User: Here are the sequences of a carboxypeptidase-like regulatory domain-containing protein from Burkholderiales and a nanobody designed against it.

Target: MNRNIVQGRVLDEAGKPVAGAYVTVQADEGQVQDIASITTSEGRFRLSLPRGGFSVFATTKTGMHGMIHLSEFNVERFSPIIHLHC

Starting nanobody: QVQLQESGGGLVQPGGSLRLSCAASGFTPGIGISGWFRQAPGKEREFVAASWRYFGITNYADSVKGRFTISTDNAKNTVYLQMNSLNSGDTAVYYCAAISIPSSRYRSAGVYDYWGQGTQVTVSS

The two are predicted to dock like this:
């Protein structure tokens, strides 16, 4: 169909996987509903995104945060890594 | 464990401006999104604006876009709503709200964990 599966990782500043980080998105255009993921013990997340560009955000309850932008092309082949900062 | 206190409401003529403030206390680094909602008599509480604490992202309801501006001063733990070009449809109690975890559902009042008591804005016709 017209949705892409995006699988990526969330790492801390030392490069270690971050479990339990909350991952959400904002579309470059239009609205996005109910897209969220929580990272696994290996820091992995999976999102089902409609076509288009997206900003992908990761946060923890302690205020660590990071983001990455995914272009509207080839998002299925891109395995994004989001690095968290304090 | 976050407390929110609004101020700045009042009576204003159509076309006028007001600036609302929302002071936060408690564990404010744990706030991921700050929002403004409003409720007119006999109507449901509706989304006005949101600011994402760490990412510089703002979002607005279509009815206020171009007229209202949300901003923040993290040093003072304060969120502002600048309201310009006010009309009678803007008359409402305005509420400040916050959630810890950023959510794509930020327009829904139900996802917000913390609320202020509200401040009345009245635009006289």
């Amino acid at each position: 169909m017209n949705r892409n599966i995006v699988q990526g990782r969330v790492l801390d500043e030392a490069g270690k996987p971050v479990a339990g980080a909350y991952v959400t998105v904002q579309a470059d255009e239009g609205q996005v509903q109910d897209i969220a993921s929580i990272t696994t013990s290996e820091g992995r997340f999976r999102l089902s995104l409609p076509r288009g560009g997206f900003s992908v955000f990761a946060t923890t309850k302690t205020g660590m945060h990071g983001m990455i932008h995914l272009s509207e092309f080839n998002v299925e082949r891109f395995s994004p890594i989001i690095h968290l900062h304090c | 464990q976050v407390q929110l206190q609004e101020s700045g409401g009042g009576l204003v003529q159509p076309g006028g401006s007001l600036r609302l403030s929302c002071a936060a206390s408690g564990f404010t680094p744990g706030i991921g999104i700050s929002g403004w909602f409003r409720q007119a008599p006999g109507k449901e509480r509706e989304f006005v604006a949101a600011s994402w604490r760490y990412f510089g992202i703002t979002n607005y309801a279509d009815s206020v876009k171009g007229r209202f501006t949300i901003s923040t001063d993290n040093a003072k733990n304060t969120v502002y709503l600048q309201m310009n070009s006010l009309n009678s449809g803007d008359t409402a109690v305005y509420y400040c709200a916050a959630i810890s975890i950023p959510s794509s559902r930020y327009r829904s009042a139900g996802v917000y964990d913390y609320w202020g008591q509200g401040t009345q804005v009245t635009v006289s016709s």

Where do they meet?

Reply: Mostly on the target's strands. Numbering each chain sequentially, the nanobody's CDR2 residues Trp52, Tyr54, Phe55 and Ile57 cover target Thr24, Phe57, Thr59, Gly63 and His65 through Met67. In CDR3, Ile101 rests on target Tyr22, Pro102 on target Thr59, and Arg105 forms a salt bridge with the target's loop residue Asp34. All structures and binding outcomes here are computed, with no experiments behind them.

User: Say I introduce R105K. What happens to binding?

Reply: Predicted binding decreases. Arg105 pairs with target Asp34, whereas the lysine mutant has no reliable pose. Charge alone seems insufficient, perhaps because arginine reaches farther and offers more hydrogen bonds.

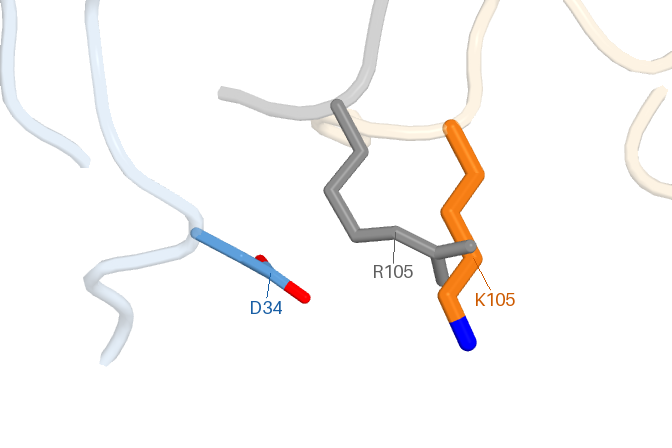
R105K beside target Asp34, with the old side chain gray, the new one orange and the target blue. Throughout, dashed lines are the polar contacts of just the one model drawn; only those that persist from model to model count as bonds in the text.

User: Is binding gained or reduced with Y54L?

Reply: Gained, in the prediction, so this becomes the working design. Tyr54 lies against target Gly63 and His65. Leucine touches target Thr59 and His65 and makes a backbone hydrogen bond to that histidine, so a smaller side chain may let CDR2 settle closer.

Elsewhere, the nanobody's Ile31 reaches target Gly63, and its Ser103 and Ser104 hydrogen-bond to target Asp34. The Arg105 salt bridge and Pro102's contact with target Thr59 drop out.

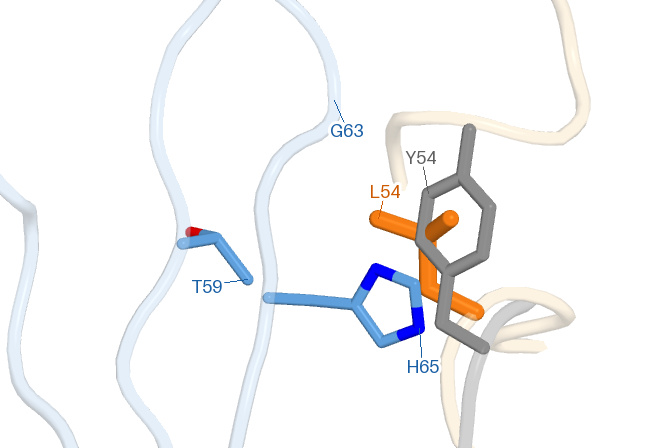
Y54L with target Thr59, Gly63 and His65.

User: Is I57D a neutral change as far as binding goes?

Reply: No, it's predicted to be strongly detrimental. The nanobody's Ile57 packs against target Phe57, and with aspartate no dependable complex emerges. A charged group probably pays to shed water there and gets little back from the ring.

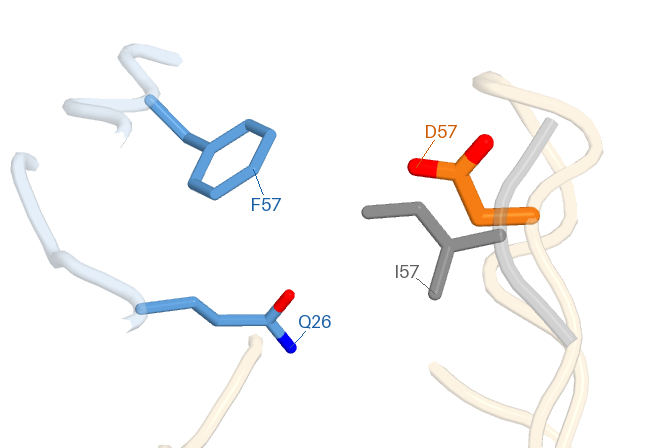
I57D laid onto the earlier design's pose, with target Gln26 and Phe57.

User: What happens to binding with P29S?

Reply: Predicted binding increases, and the edit is kept. Neither proline nor serine at this CDR1 position steadily touches the target, so the effect is presumably indirect, perhaps through a freer backbone. The nanobody's Trp52 and Asn59 now engage target Gln26, and Leu54 replaces Ile31 against target Gly63. The hydrogen bonds that Ser103 and Ser104 had just made to target Asp34 are lost.

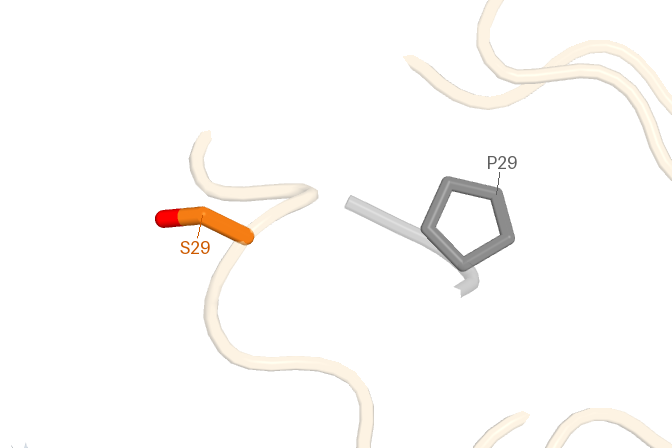
P29S with the old binder laid onto the new pose and no target residue close enough to draw.

User: Is binding gained or reduced with S29F/W52L/L54P/I101P?

Reply: Sharply reduced, by prediction, with no trustworthy pose. In the working design, Trp52 spans target Thr24, Gln26 and Phe57, Leu54 meets target Gly63 and His65, and Ile101 meets target Tyr22; Ser29 has no steady partner. Shrinking the tryptophan or constraining the loops with prolines could each hurt, but the edits can't be separated.

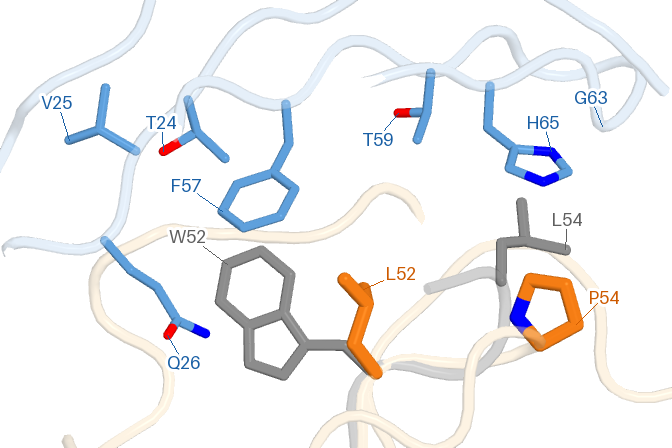
W52L/L54P laid onto the earlier design's pose, with target residues including Thr24, Gln26, Phe57 and His65.

User: Is N59Y neutral?

Reply: No, it's modelled as detrimental. At this CDR2 position, tyrosine keeps asparagine's hydrogen bond to target Gln26 and adds packing there, but the nanobody's Trp52 loses that same glutamine. The new ring may simply displace a useful contact.

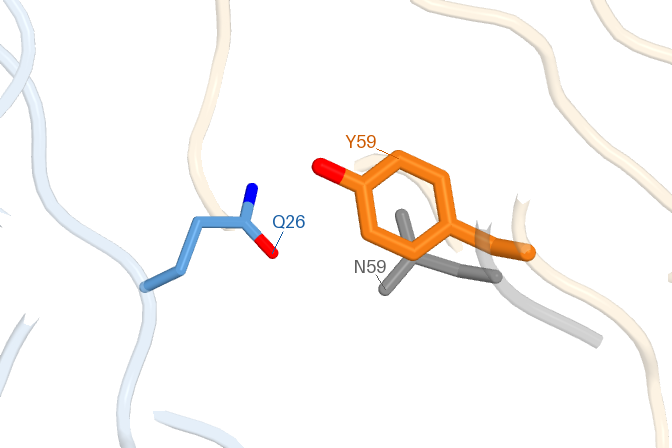
N59Y beside target Gln26.

User: Suppose I introduce L54F/N59Y/I99M/S104M. What happens?

Reply: Predicted binding increases, making this the working design. Phe54 keeps leucine's packing on target Gly63 and His65, without the backbone hydrogen bond. Tyr59 only grazes target Gln26, and position 99 still has no steady contact. Met104 trades serine's hydrogen bonds with target Thr24, Asp34 and Ile35 for packing against target Gln26.

The nanobody's Trp52 shifts from target Thr24 and Gln26 to target Thr59, Pro102 settles on target Tyr22 and Thr24, and Arg107 leaves target Gln31. Ser103 and Arg105 again engage target Asp34. The new nonpolar packing may explain the gain, but no single edit can be credited.

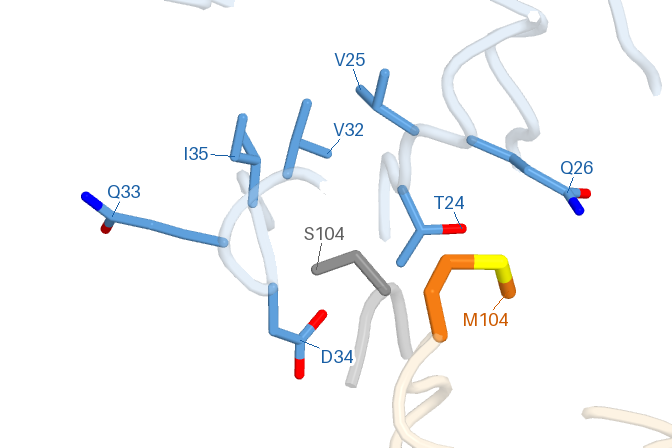
S104M with target residues including Thr24, Gln26, Asp34 and Ile35.

User: Is binding gained or reduced with Y59H?

Reply: Neither; the prediction is about unchanged, and Tyr59 stays. Both rings merely brush target Gln26, so there seems little to win or lose.

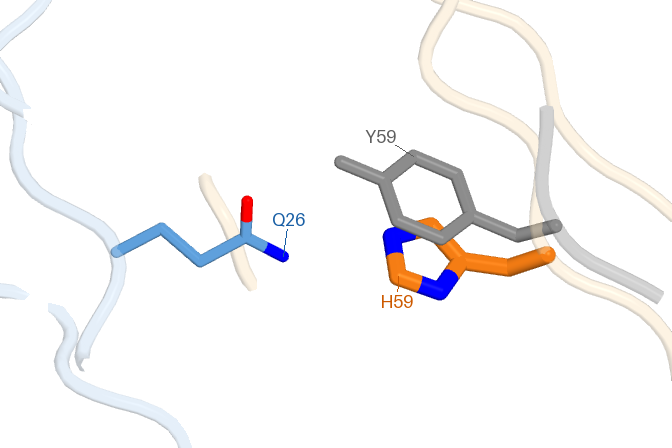
Y59H beside target Gln26.

User: Is S100Y a neutral change?

Reply: No, the predicted loss is large. Serine and tyrosine both hardly reach target Lys61, yet the nanobody's Pro102 comes off target Tyr22 and Thr24, and Trp52 off target Thr59. The bulky ring may reshape CDR3 and unseat its neighbors.

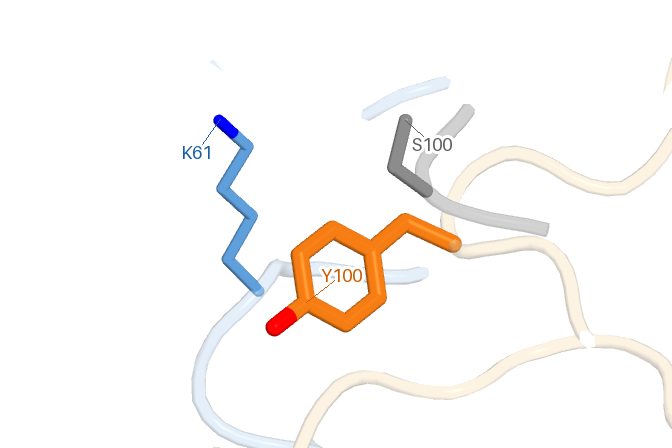
S100Y near target Lys61.

User: What happens to binding if I introduce G30D/I31P/F54Y/F55K?

Reply: Predicted binding falls steeply, leaving no credible pose. In the working design, Gly30 skims target Thr60, Lys61 and Gly63, Ile31 rests on target Tyr22, and Phe54 on target Gly63 and His65. Phe55 fills a patch formed by target Phe57, Thr59, His65, Gly66 and Met67. A lysine charge in that largely nonpolar patch is one suspect, though any of the edits could contribute.

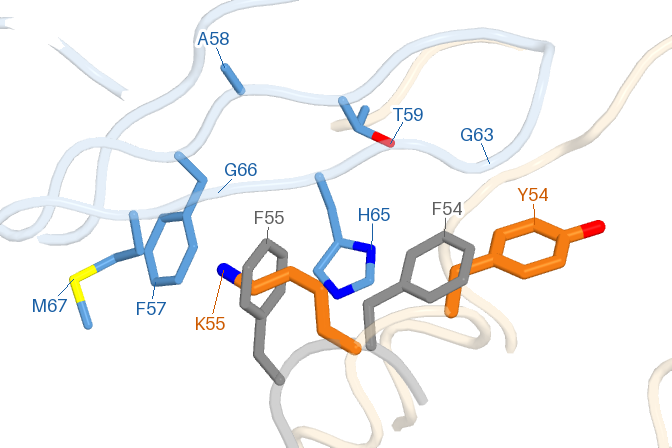
F55K/F54Y with target residues including Phe57, Thr59, His65 and Met67.

User: Is binding gained or reduced with F55R/S100N/I101P/S103M?

Reply: Greatly reduced in the model, which finds no convincing pose. Arginine puts a charge where Phe55 sits, proline replaces the isoleucine on target Tyr22, and methionine can't reproduce Ser103's hydrogen bond to target Asp34. With Ser100, near target Lys61, also changed, the cause is unresolved.

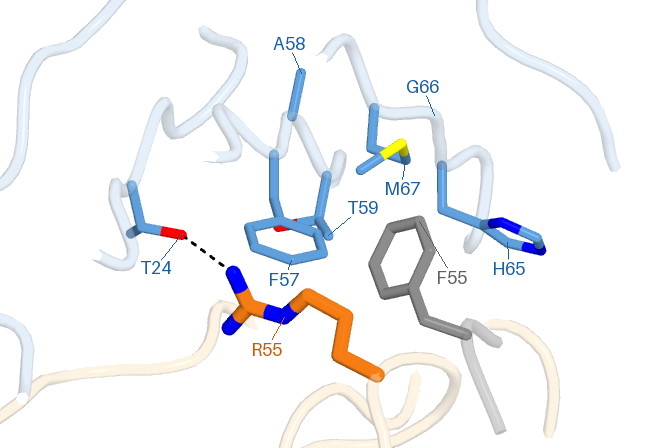
F55R with target residues including Phe57, Thr59, His65 and Met67.

User: Is P102A neutral?

Reply: No, it's predicted to be very harmful. Pro102 nestles against target Tyr22 and Thr24, while the alanine mutant can't be placed with confidence. Proline probably supplies both a fitted surface and a fixed bend in CDR3.

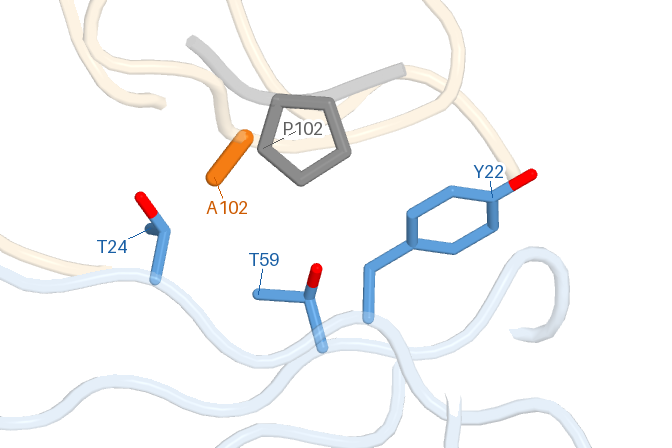
P102A with target Tyr22, Thr24 and Thr59.

User: Say I introduce S100P. What happens?

Reply: Predicted binding drops heavily, and the pose becomes uncertain. Ser100's faint contact with target Lys61 doesn't explain that. As with tyrosine here, a disturbed CDR3 shape is plausible, this time because proline restricts the backbone.

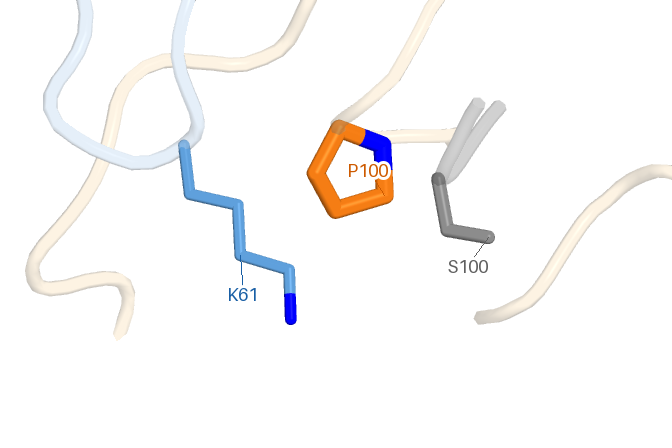
S100P near target Lys61.

User: Is binding gained or reduced with I31D?

Reply: Much reduced, as computed. In CDR1, Ile31 leans on target Tyr22, whereas aspartate finds no steady partner. The nanobody's Trp52 slides from target Thr59 to Thr24, Pro102 loses target Thr24, and Met104 loses target Gln26. A nonpolar contact at Tyr22 may help hold all the loops in register.

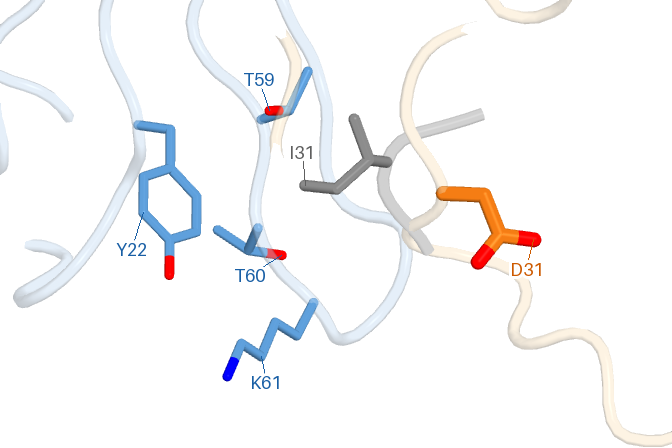
I31D with target Tyr22, Thr59, Thr60 and Lys61.

User: Is I31Y/F55R/Y59F/S103N a neutral change?

Reply: No, it's predicted to be severely detrimental, with no reliable pose. The edits alter the side chains facing target Tyr22, the Phe57 patch, Gln26 and Asp34, respectively. Every mutant with a charge at nanobody position 55 has fared badly, which is suggestive, but each carries other edits too.

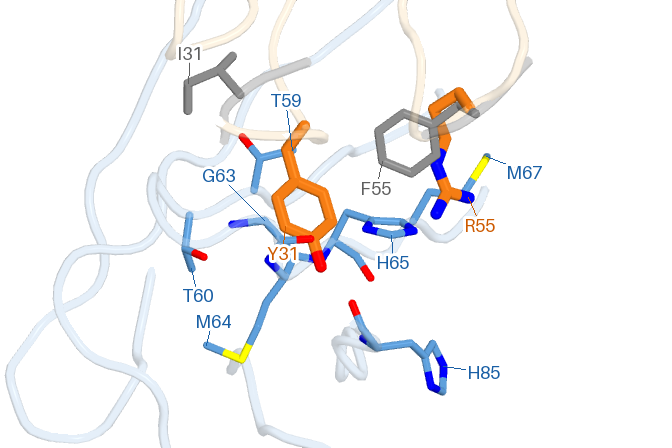
F55R/I31Y laid onto the earlier design's pose, with target residues including Thr59, His65 and Met67.

User: What happens to binding with Y59S?

Reply: Predicted binding stays about level, and the working design is unchanged. Serine gives up tyrosine's marginal contact with target Gln26. Together with the histidine result, this suggests the position contributes little in this design.

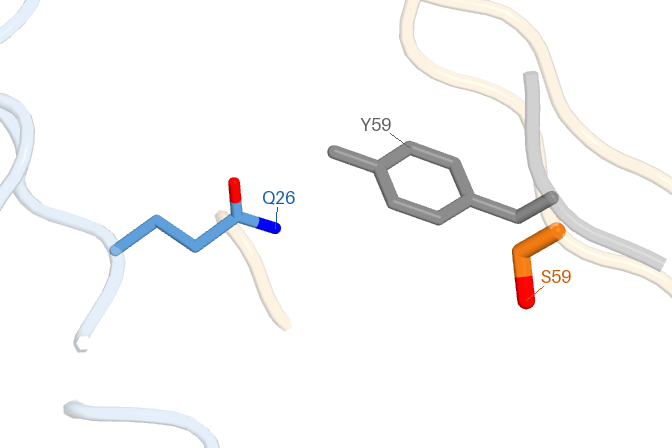
Y59S beside target Gln26.

User: Is binding gained or reduced with R105G?

Reply: Reduced, in the prediction. Arg105 both packs against target Asp34 and forms a salt bridge with it, while glycine scarcely reaches it. The nanobody's Met104 also leaves target Gln26, so the arginine may anchor this stretch of CDR3.

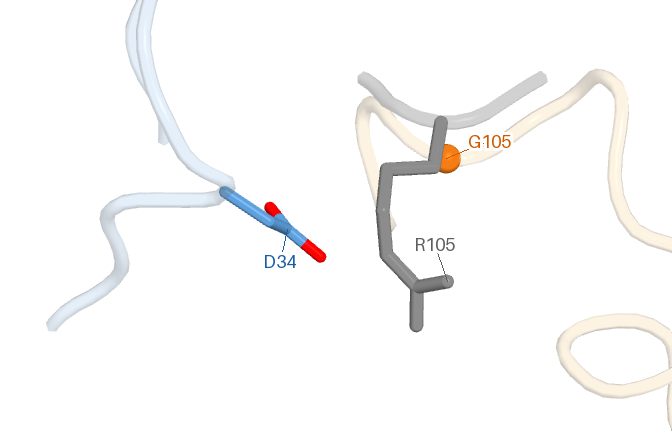
R105G beside target Asp34.

User: Is G30L/S100N/M104I/R105A neutral?

Reply: No, the computed loss is large. Ile104 touches target Val25 and Asp34 as well as methionine's partner Gln26, but Ala105 can't form the salt bridge. Leu30 and Asn100 lose their predecessors' light contacts around target Lys61, and Trp52 leaves target Thr59. The missing arginine probably contributes, though its share isn't isolated.

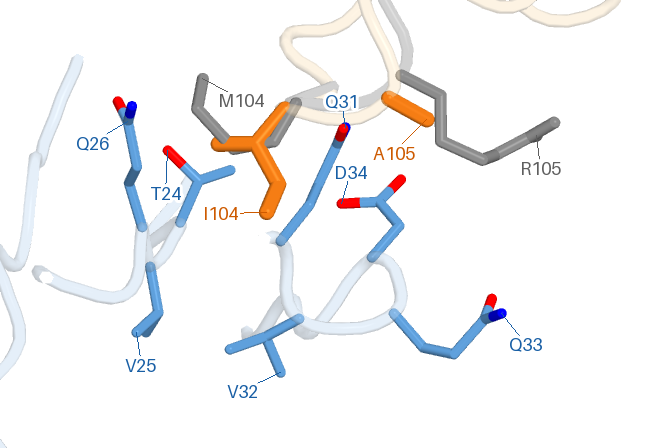
M104I/R105A with target residues including Val25, Gln26 and Asp34.

User: Suppose I introduce P102I. What happens to binding?

Reply: Predicted binding decreases sharply. Isoleucine keeps proline's contacts with target Tyr22 and Thr24 and extends to target Phe57, Ala58 and Thr59. However, the nanobody's Trp52 moves from target Thr59 to Thr24, and Met104 loses target Gln26. Since alanine also fares badly, proline's particular shape seems to matter more than contact area.

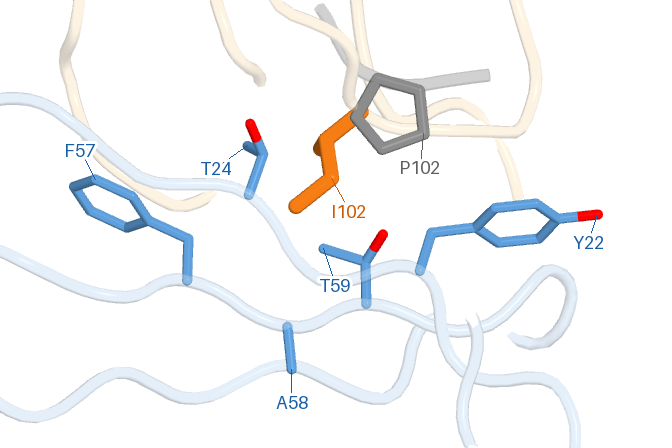
P102I with target Tyr22, Thr24, Phe57, Ala58 and Thr59.

User: Which design is best overall?

Reply: The working design, which differs from the start by P29S/Y54F/N59Y/I99M/S104M. It is predicted to bind far better than the starting nanobody, although its modelled interface is only moderately confident.

Final nanobody: QVQLQESGGGLVQPGGSLRLSCAASGFTSGIGISGWFRQAPGKEREFVAASWRFFGITYYADSVKGRFTISTDNAKNTVYLQMNSLNSGDTAVYYCAAMSIPSMRYRSAGVYDYWGQGTQVTVSS

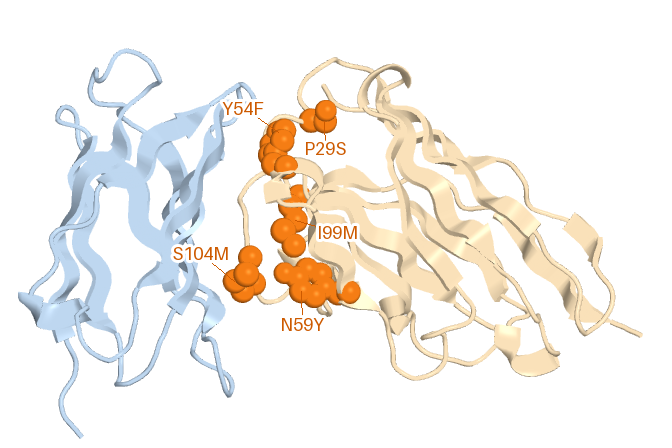
The final complex, with the target pale blue, the binder pale orange and side chains that differ from the start as orange spheres.

User: What does this target want from a binder?

Reply: The predictions favor nonpolar cover across its strands. In CDR2, that means Trp52, Phe55 and Ile57 around target Phe57, with leucine or phenylalanine at 54 against target His65. The nanobody's Ile31, Ile101 and Pro102 gather on target Tyr22, and Met104 lies on target Gln26. Target Asp34 takes polar partners: a hydrogen bond from Ser103 and a salt bridge from Arg105. Away from the main contacts, serine is favored at nanobody positions 29 and 100, while 59 accepts tyrosine, histidine or serine in the final design.

The predictions argue against aspartate at nanobody positions 31 and 57, bulk or proline at 100, and replacing Pro102 or Arg105. A charge at 55 also looks unfavorable, though that evidence comes only from combined edits.